# Fitting a minibinder to a DUF4440 protein

The binder covers a surface of helices, strands and loops, mixing hydrophobic and charged side chains, on a DUF4440 domain-containing protein from Actinomycetota.

Target sequence: MTSEHEDFHAIINIAIAYTWALDTKNFDALNDVFAPNATGMLNGVACDSRDAIIARISGSLLRLDFTQHLVGNHQVNITGDTATHRCQLHAQHVKTGTEGGDNFIIGGYYDDVFVRTANGWRIQHRVMQPTWRSDNANVVKK

Starting binder, 65 residues: REKMTEEQLMDLLLPPRTTYRDEDGRLVLSVKMPSEDGSEDEEIIFYLDEEEAELFEDIREAWTV

A model of the two together, with the target as the first chain:
């Protein structure tokens, strides 16, 4: 049985691992971030499986030269083998040569349900919600 | 009404919002705001035409990570 302090750090470390997976385009690592039966609601787009989440993320990011997902202000509430987590997000997107400028910023938050699995804490459900934007949205266009 | 611009659709992605398709398949954006008298939330509804809905979906899918 892990202590609450250990669980708190493990949950935050999973949220951080997500950002490194995205920013290094190591999408296979997302299988160790999300639970096997995870779902998502990413900017109002439902993902009904872990594979669907990964496909949406990879499809969005492979068009870009660089991203930087900075997260912080974590709040975690643990109840047995489940937890809630939320954090703030500042996501830079870069595509060199885009008409209007190379940079686009999305500000917002993640709002998550975590579950304890045999391999540790994993994201069971992720909501990603933009709340503001800045610079050139053409950067992220298909 | 006039067609919504891309900039206006981007602003409608930001909270608060709810999306669904009505009986005719039209994409509906619903925004709930506090009422002026404090009773229950007021719902503001935007009906998107086919071109607006397609653009909104493209924008929404692009902002998913």
């Amino acid at each position: 049985m892990t202590s609450e302090h250990e669980d708190f750090h493990a949950i935050i470390n999973i949220a951080i691992a997500y950002t490194w997976a995205l920013d290094t385009k190591n999408f296979d690592a997302l299988n160790d971030v999300f639970a096997p039966n995870a779902t998502g609601m990413l900017n109002g787009v439902a993902c009904d499986s872990r594979d669907a989440i990964i496909a949406r993320i990879s499809g969005s990011l492979l068009r870009l030269d660089f991203t930087q997902h900075l997260v912080g202000n974590h709040q975690v509430n643990i109840t047995g083998d489940t937890a809630t987590h939320r954090c703030q997000l500042h996501a830079q997107h870069v595509k060199t040569g885009t008409e209007g400028g190379d940079n686009f910023i999305i500000g917002g938050y993640y709002d998550d349900v975590f579950v304890r699995t045999a391999n540790g804490w994993r994201i069971q459900h992720r909501v990603m919600q933009p709340t503001w934007r800045s610079d050139n949205a053409n950067v992220v266009k298909k | 009404r006039e067609k919504m611009t891309e900039e206006q659709l981007m602003d409608l992605l930001l909270p608060p919002r709810t999306t669904y398709r009505d009986e005719d398949g039209r994409l509906v954006l619903s925004v709930k705001m506090p009422s002026e008298d404090g009773s229950e939330d007021e719902e503001i509804i935007f009906y998107l035409d086919e071109e607006e809905a397609e653009l909104f979906e493209d924008i929404r899918e692009a902002w998913t990570v």

Every structure and binding outcome here is computed, and none is measured. Substitutions are always in the binder, and each variant is made from and compared with the parent, the best design so far.

## 1. Positions 11 and 65

Problem: Asp11 forms a salt bridge with target Arg133, and the terminal Val65 rests against target Ile57 and Leu61. What do Asp11 to Trp and Val65 to Gln do to predicted binding?

Solution: They impair it, and no reliable complex emerges. Losing the charge pair or putting a polar group among hydrophobic residues could be responsible.

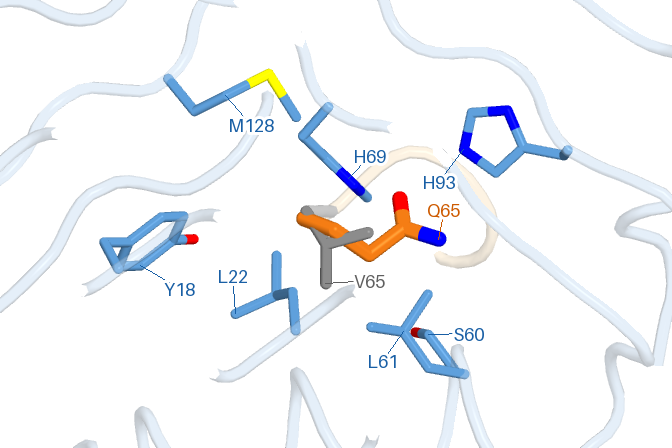
Binder Val65 (gray) to Gln (orange), with target residues in blue, including Tyr18, Leu22 and Leu61. These views use one predicted model apiece and draw its polar contacts as dashes; the text follows the consensus of the predictions, so the two can differ.

## 2. Positions 6 and 60

Problem: Glu6 pairs with target Lys141, and Arg60 lies along target Asn43, Gly44 and Val45. With Glu6 to Arg and Arg60 to Asp, is predicted binding better, worse or the same?

Solution: Worse, with no dependable placement. Both charges reverse, and Arg6 might repel the target's lysine.

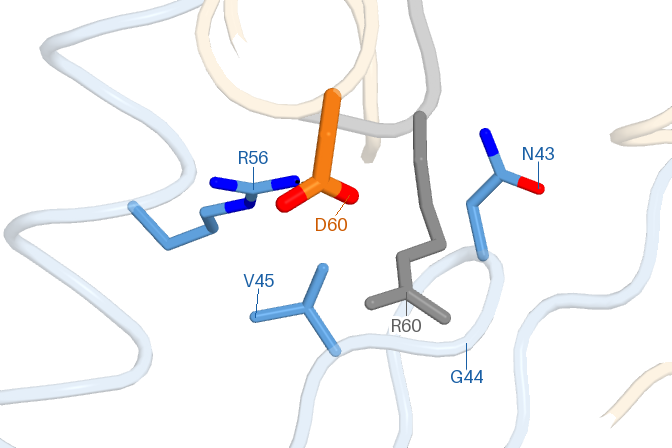
Arg60 to Asp, with target Asn43, Gly44, Val45 and Arg56.

## 3. Position 55

Problem: Leu55, in the second helix, has no consistent target contact. Does Leu55 to Tyr strengthen or weaken the modelled complex?

Solution: It does neither, and the parent stays. Tyr55 reaches target Lys141, a contact that apparently adds little.

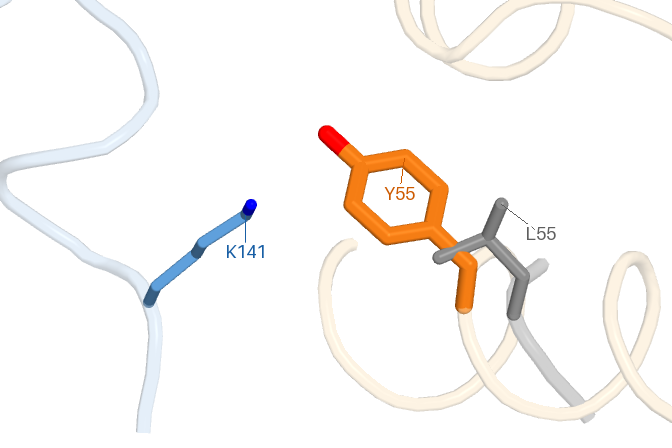
Leu55 to Tyr, with target Lys141.

## 4. Positions 6, 7, 17 and 60

Problem: Glu6 and Glu7 pair with target Lys141 and Arg133, Arg17 hydrogen-bonds to target Asn43 and Gln129, and Arg60 meets target Asn43. Is predicted binding tighter or looser after Glu6 to Gln, Glu7 to Gln, Arg17 to Trp and Arg60 to Lys?

Solution: Looser, and the binder's placement is uncertain. Neutralizing acids that face a basic patch may contribute.

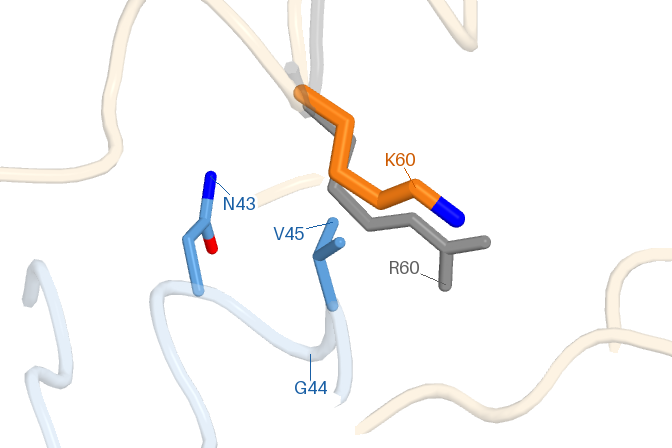
Arg60 to Lys, with target Asn43, Gly44 and Val45.

## 5. Positions 55, 60, 63 and 64

Problem: Leu55 lacks a steady partner, and Arg60 borders target Asn43. Trp63 covers target Phe104, Ile106, Pro130 and Arg133, while Thr64 meets target Leu42, Val45, Arg56 and Ser60. How do Leu55 to Tyr, Arg60 to Gln, Trp63 to Met and Thr64 to Ser affect predicted binding?

Solution: They improve it, giving a new parent. Gln60 adds a hydrogen bond to the target's Asn43 backbone, Met63 keeps the hydrophobic partners, and Ser64 retains target Leu42 and Arg56. Asp58 gains a salt bridge with target Arg63. Tyr55 alone made little difference, so the smaller side chains may let the tail settle better.

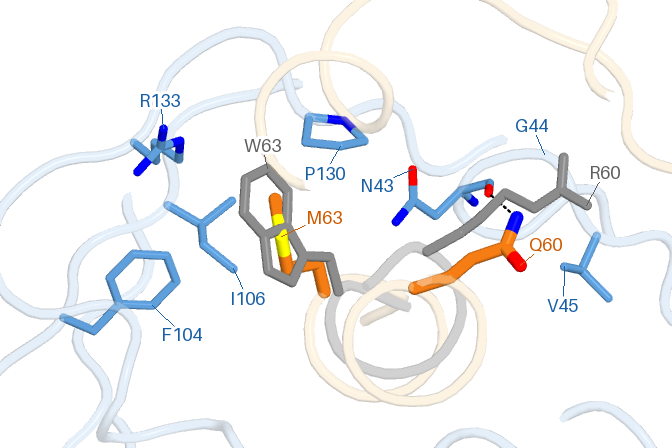
Trp63 to Met and Arg60 to Gln, with target residues including Asn43, Phe104 and Ile106.

## 6. Position 15

Problem: In this parent, Pro15, just past the first helix, has no stable contact. Is Pro15 to Tyr predicted to bind better, worse or the same?

Solution: Better, and it is carried forward. The backbones of Tyr15 and Leu13 now hydrogen-bond to target Gln129. Proline lacks a backbone NH, so removing it may matter more than adding the aromatic ring.

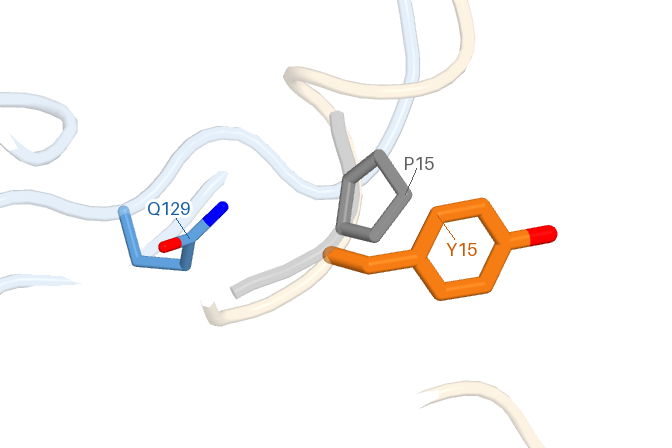
Pro15 to Tyr, with target Gln129.

## 7. Position 11

Problem: Asp11 pairs with target Arg133. Does Asp11 to Glu strengthen or weaken the computed complex?

Solution: Neither, so Asp11 stays. The longer acid only grazes the arginine, suggesting that this salt bridge is dispensable.

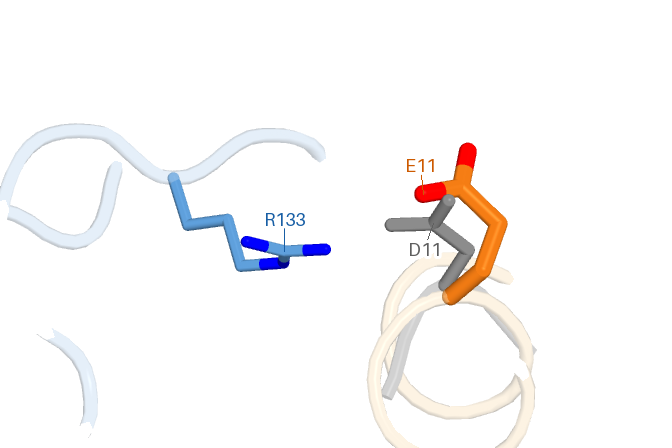
Asp11 to Glu, with target Arg133.

## 8. Positions 7, 16, 17 and 64

Problem: Glu7 pairs with target Arg133, Pro16 leans on target Gln129, Arg17 bonds to target Asn43, and Ser64 touches target Leu42 and Arg56. Should we expect tighter or looser binding after Glu7 to Gln, Pro16 to Leu, Arg17 to Trp and Ser64 to Ala?

Solution: Much looser, with no credible complex predicted. Gln7 and Trp17 also appear in variant 4, making them suspects, though neither is tested alone.

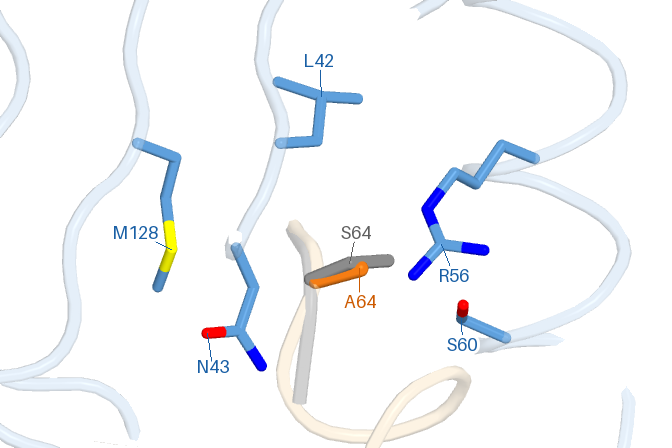
Ser64 to Ala, with target residues including Leu42, Arg56 and Ser60.

## 9. Positions 10 and 17

Problem: Met10 lies against target Arg133 and Ala137, and Arg17 bonds to target Asn43. What is the predicted effect of Met10 to Gln and Arg17 to Glu?

Solution: Essentially none, and the parent stands. Gln10 keeps the packing and hydrogen-bonds to target Arg133, while Glu17 trades target Asn43 for Gly44. Gain and loss may cancel, or both may be minor.

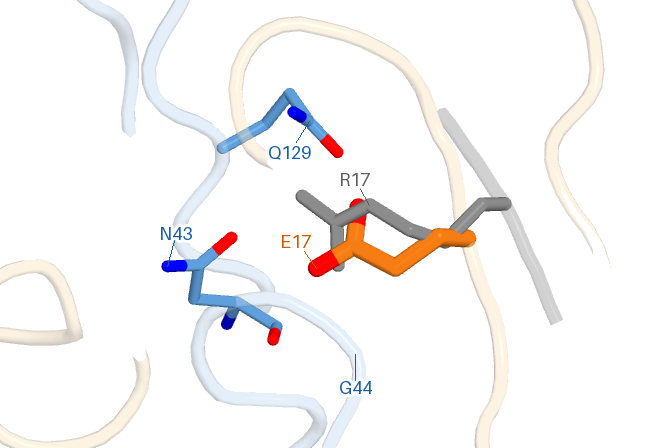
Arg17 to Glu, with target Asn43, Gly44 and Gln129.

## 10. Position 14

Problem: Leu14 sits against target Pro130, Thr131 and Trp132. Is Leu14 to Val better, worse or the same for modelled binding?

Solution: About the same, so Leu14 remains. Valine reaches the same partners, so a smaller hydrophobic group seems sufficient.

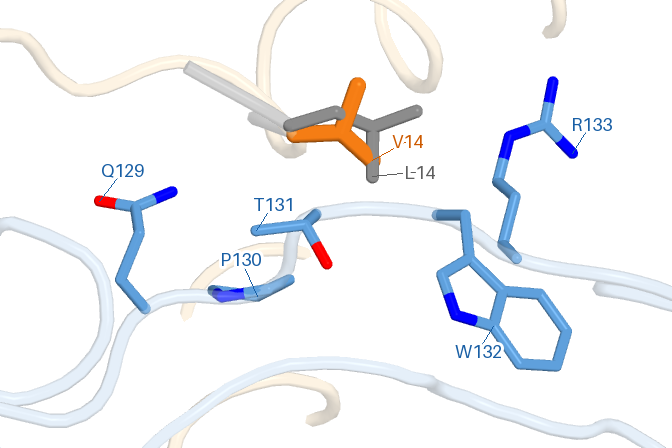
Leu14 to Val, with target Gln129 through Arg133.

## 11. Positions 7, 16, 17 and 65

Problem: Glu7, Pro16 and Arg17 contact target Arg133, Gln129 and Asn43, respectively. Val65 nestles among target Leu22, Ile57 and Leu61. Do Glu7 to Tyr, Pro16 to Leu, Arg17 to His and Val65 to Arg strengthen or weaken the predicted complex?

Solution: They weaken it. Arg65 adds hydrogen bonds to target Ser60 and His93, but the other new residues make only glancing contact. Leu13 and Tyr15 lose their backbone bonds to target Gln129, perhaps because Pro16 helped shape that stretch.

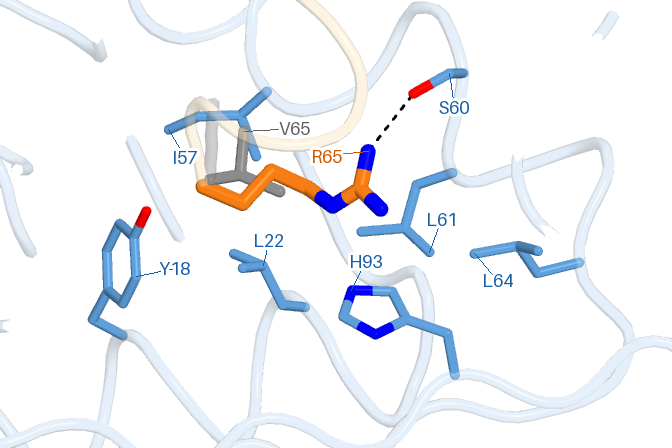
Val65 to Arg, with target residues including Leu22, Ser60 and His93.

## 12. Positions 10, 11, 13 and 65

Problem: Met10 and Asp11 engage target Arg133, Leu13's backbone bonds to target Gln129, and Val65 occupies the pocket by target Ile57. Is computed binding tighter or looser after Met10 to Ile, Asp11 to Ser, Leu13 to Asp and Val65 to Ile?

Solution: Far looser. The binder cannot be placed with confidence, so no contacts explain why. A disturbed first helix or crowded pocket is possible.

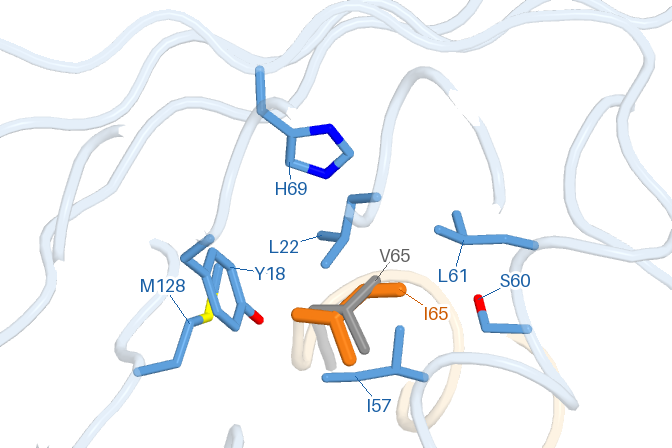
Val65 to Ile, with target residues including Tyr18, Ile57 and Met128.

## 13. Positions 10, 15, 62 and 65

Problem: Met10 touches target Arg133 and Ala137, Tyr15 bonds to target Gln129, Ala62 meets target Val140, and Val65 sits in its pocket. What happens to predicted binding with Met10 to Trp, Tyr15 to Ser, Ala62 to Tyr and Val65 to Tyr?

Solution: It is impaired. Ser15 keeps the backbone bond, Trp10 reaches target Phe104, and Tyr62 bonds to target Arg63. However, Tyr65 loses target Leu22 and Leu61, and Asp11, Leu13 and Gln60 lose polar contacts. The added bulk may displace the binder.

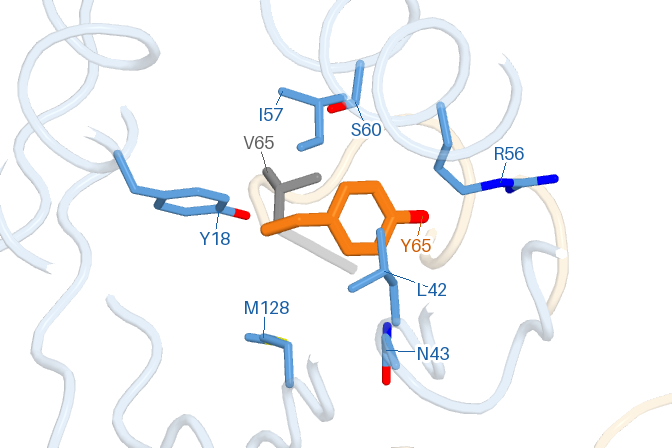
Val65 to Tyr, with target residues including Tyr18, Leu42 and Ile57.

## 14. Positions 10, 13, 17 and 62

Problem: Met10 contacts target Arg133 and Ala137, while Leu13, Arg17 and Ala62 contact target Gln129, Asn43 and Val140, respectively. With Met10 to Gln, Leu13 to Ile, Arg17 to Asn and Ala62 to Gly, is predicted binding better, worse or the same?

Solution: Better, and this becomes the parent. Gln10 hydrogen-bonds to target Arg133, while the other replacements merely brush the surface. Leu14 takes over backbone bonding to target Gln129, Asp58 gains contacts with target Arg63 and Lys141, and Glu6 loses its salt bridge. Gln10 also appears in the neutral variant 9, and the contacts single out no cause.

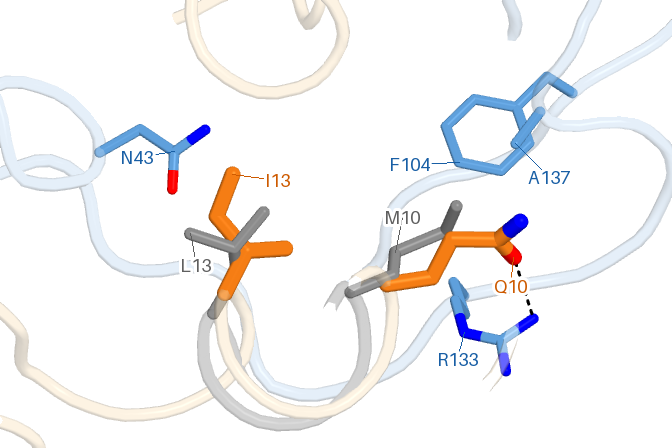
Met10 to Gln and Leu13 to Ile, with target Asn43, Phe104, Arg133 and Ala137.

## 15. Positions 13 and 61

Problem: Ile13 skims target Asn43, Gln129 and Pro130. Glu61 pairs with target Arg63 and bonds through its backbone to target Arg56. Do Ile13 to Leu and Glu61 to Leu strengthen or weaken the modelled complex?

Solution: They strengthen it, and both are kept. Leu13 and Tyr15 regain their backbone bonds to target Gln129 as Leu14 loses its own. Binder Leu61 gives up the salt bridge but lies against target Arg56, whose long aliphatic stem can suit a hydrophobic neighbor. Either substitution could account for the gain.

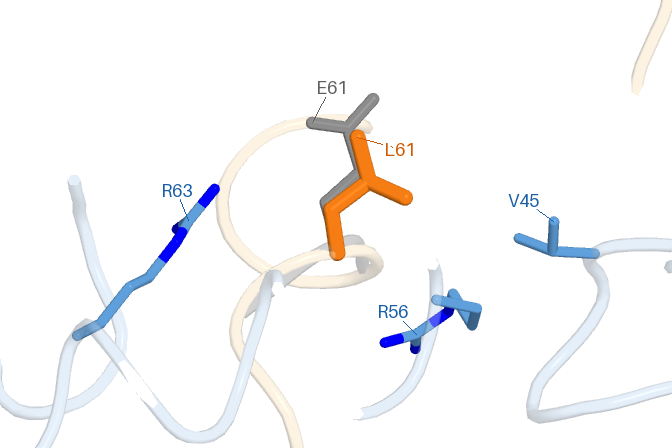
Glu61 to Leu, with target Val45, Arg56 and Arg63.

## 16. Positions 13 and 60

Problem: Leu13's backbone bonds to target Gln129, and Gln60 bonds to target Asn43 and Arg56. Is predicted binding tighter or looser after Leu13 to Ala and Gln60 to Arg?

Solution: Neither, really, and the parent is retained. Ala13 bonds to target Asn43 instead, while Arg60 loses the hydrogen bonds and brings positive charge near target Arg56. The contacts do not explain why this costs so little.

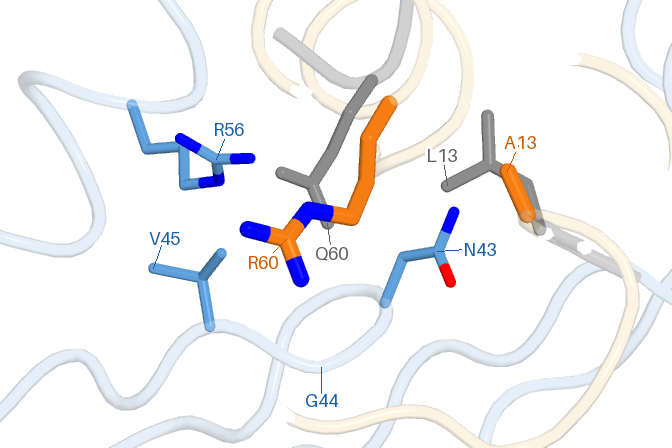
Gln60 to Arg and Leu13 to Ala, with target Asn43, Gly44, Val45 and Arg56.

## What the predictions favor

Variant 15 is the best overall, with a confidently modelled interface and far better predicted binding than the start.

Final binder: REKMTEEQLQDLLLYPNTTYRDEDGRLVLSVKMPSEDGSEDEEIIFYLDEEEAEYFEDIQLGMSV

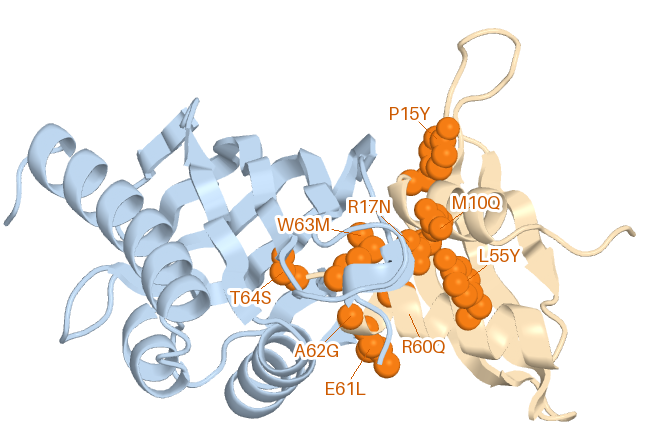
The final complex, with the target pale blue, the binder pale orange and side chains that differ from the start as orange spheres.

Around the binder's first helix, the predictions favor a polar Gln10 and an acidic residue 11 facing target Arg133, and leucine or valine at 14 against target Pro130 through Trp132. They also favor backbone bonds from positions 13 and 15 to target Gln129, with proline removed from 15 but kept at 16.

In the second helix, the preferred design sets Asp58 against target Arg63, Ile59 against target Val140, Gln60 beside target Asn43 and Leu61 along target Arg56. In the tail, flexible Met63 covers target Phe104 and Ile106, and small, polar Ser64 bonds to target His69 and His93. Compact Val65 meets target Leu42, Ile57 and Met128 while its backbone bonds to target Tyr18 and Tyr110.

The predictions argue against replacing Glu7, Pro16 or Val65, or putting tryptophan at 17, although these substitutions are only tested alongside others. They give little reason to add bulk merely to touch more of the target.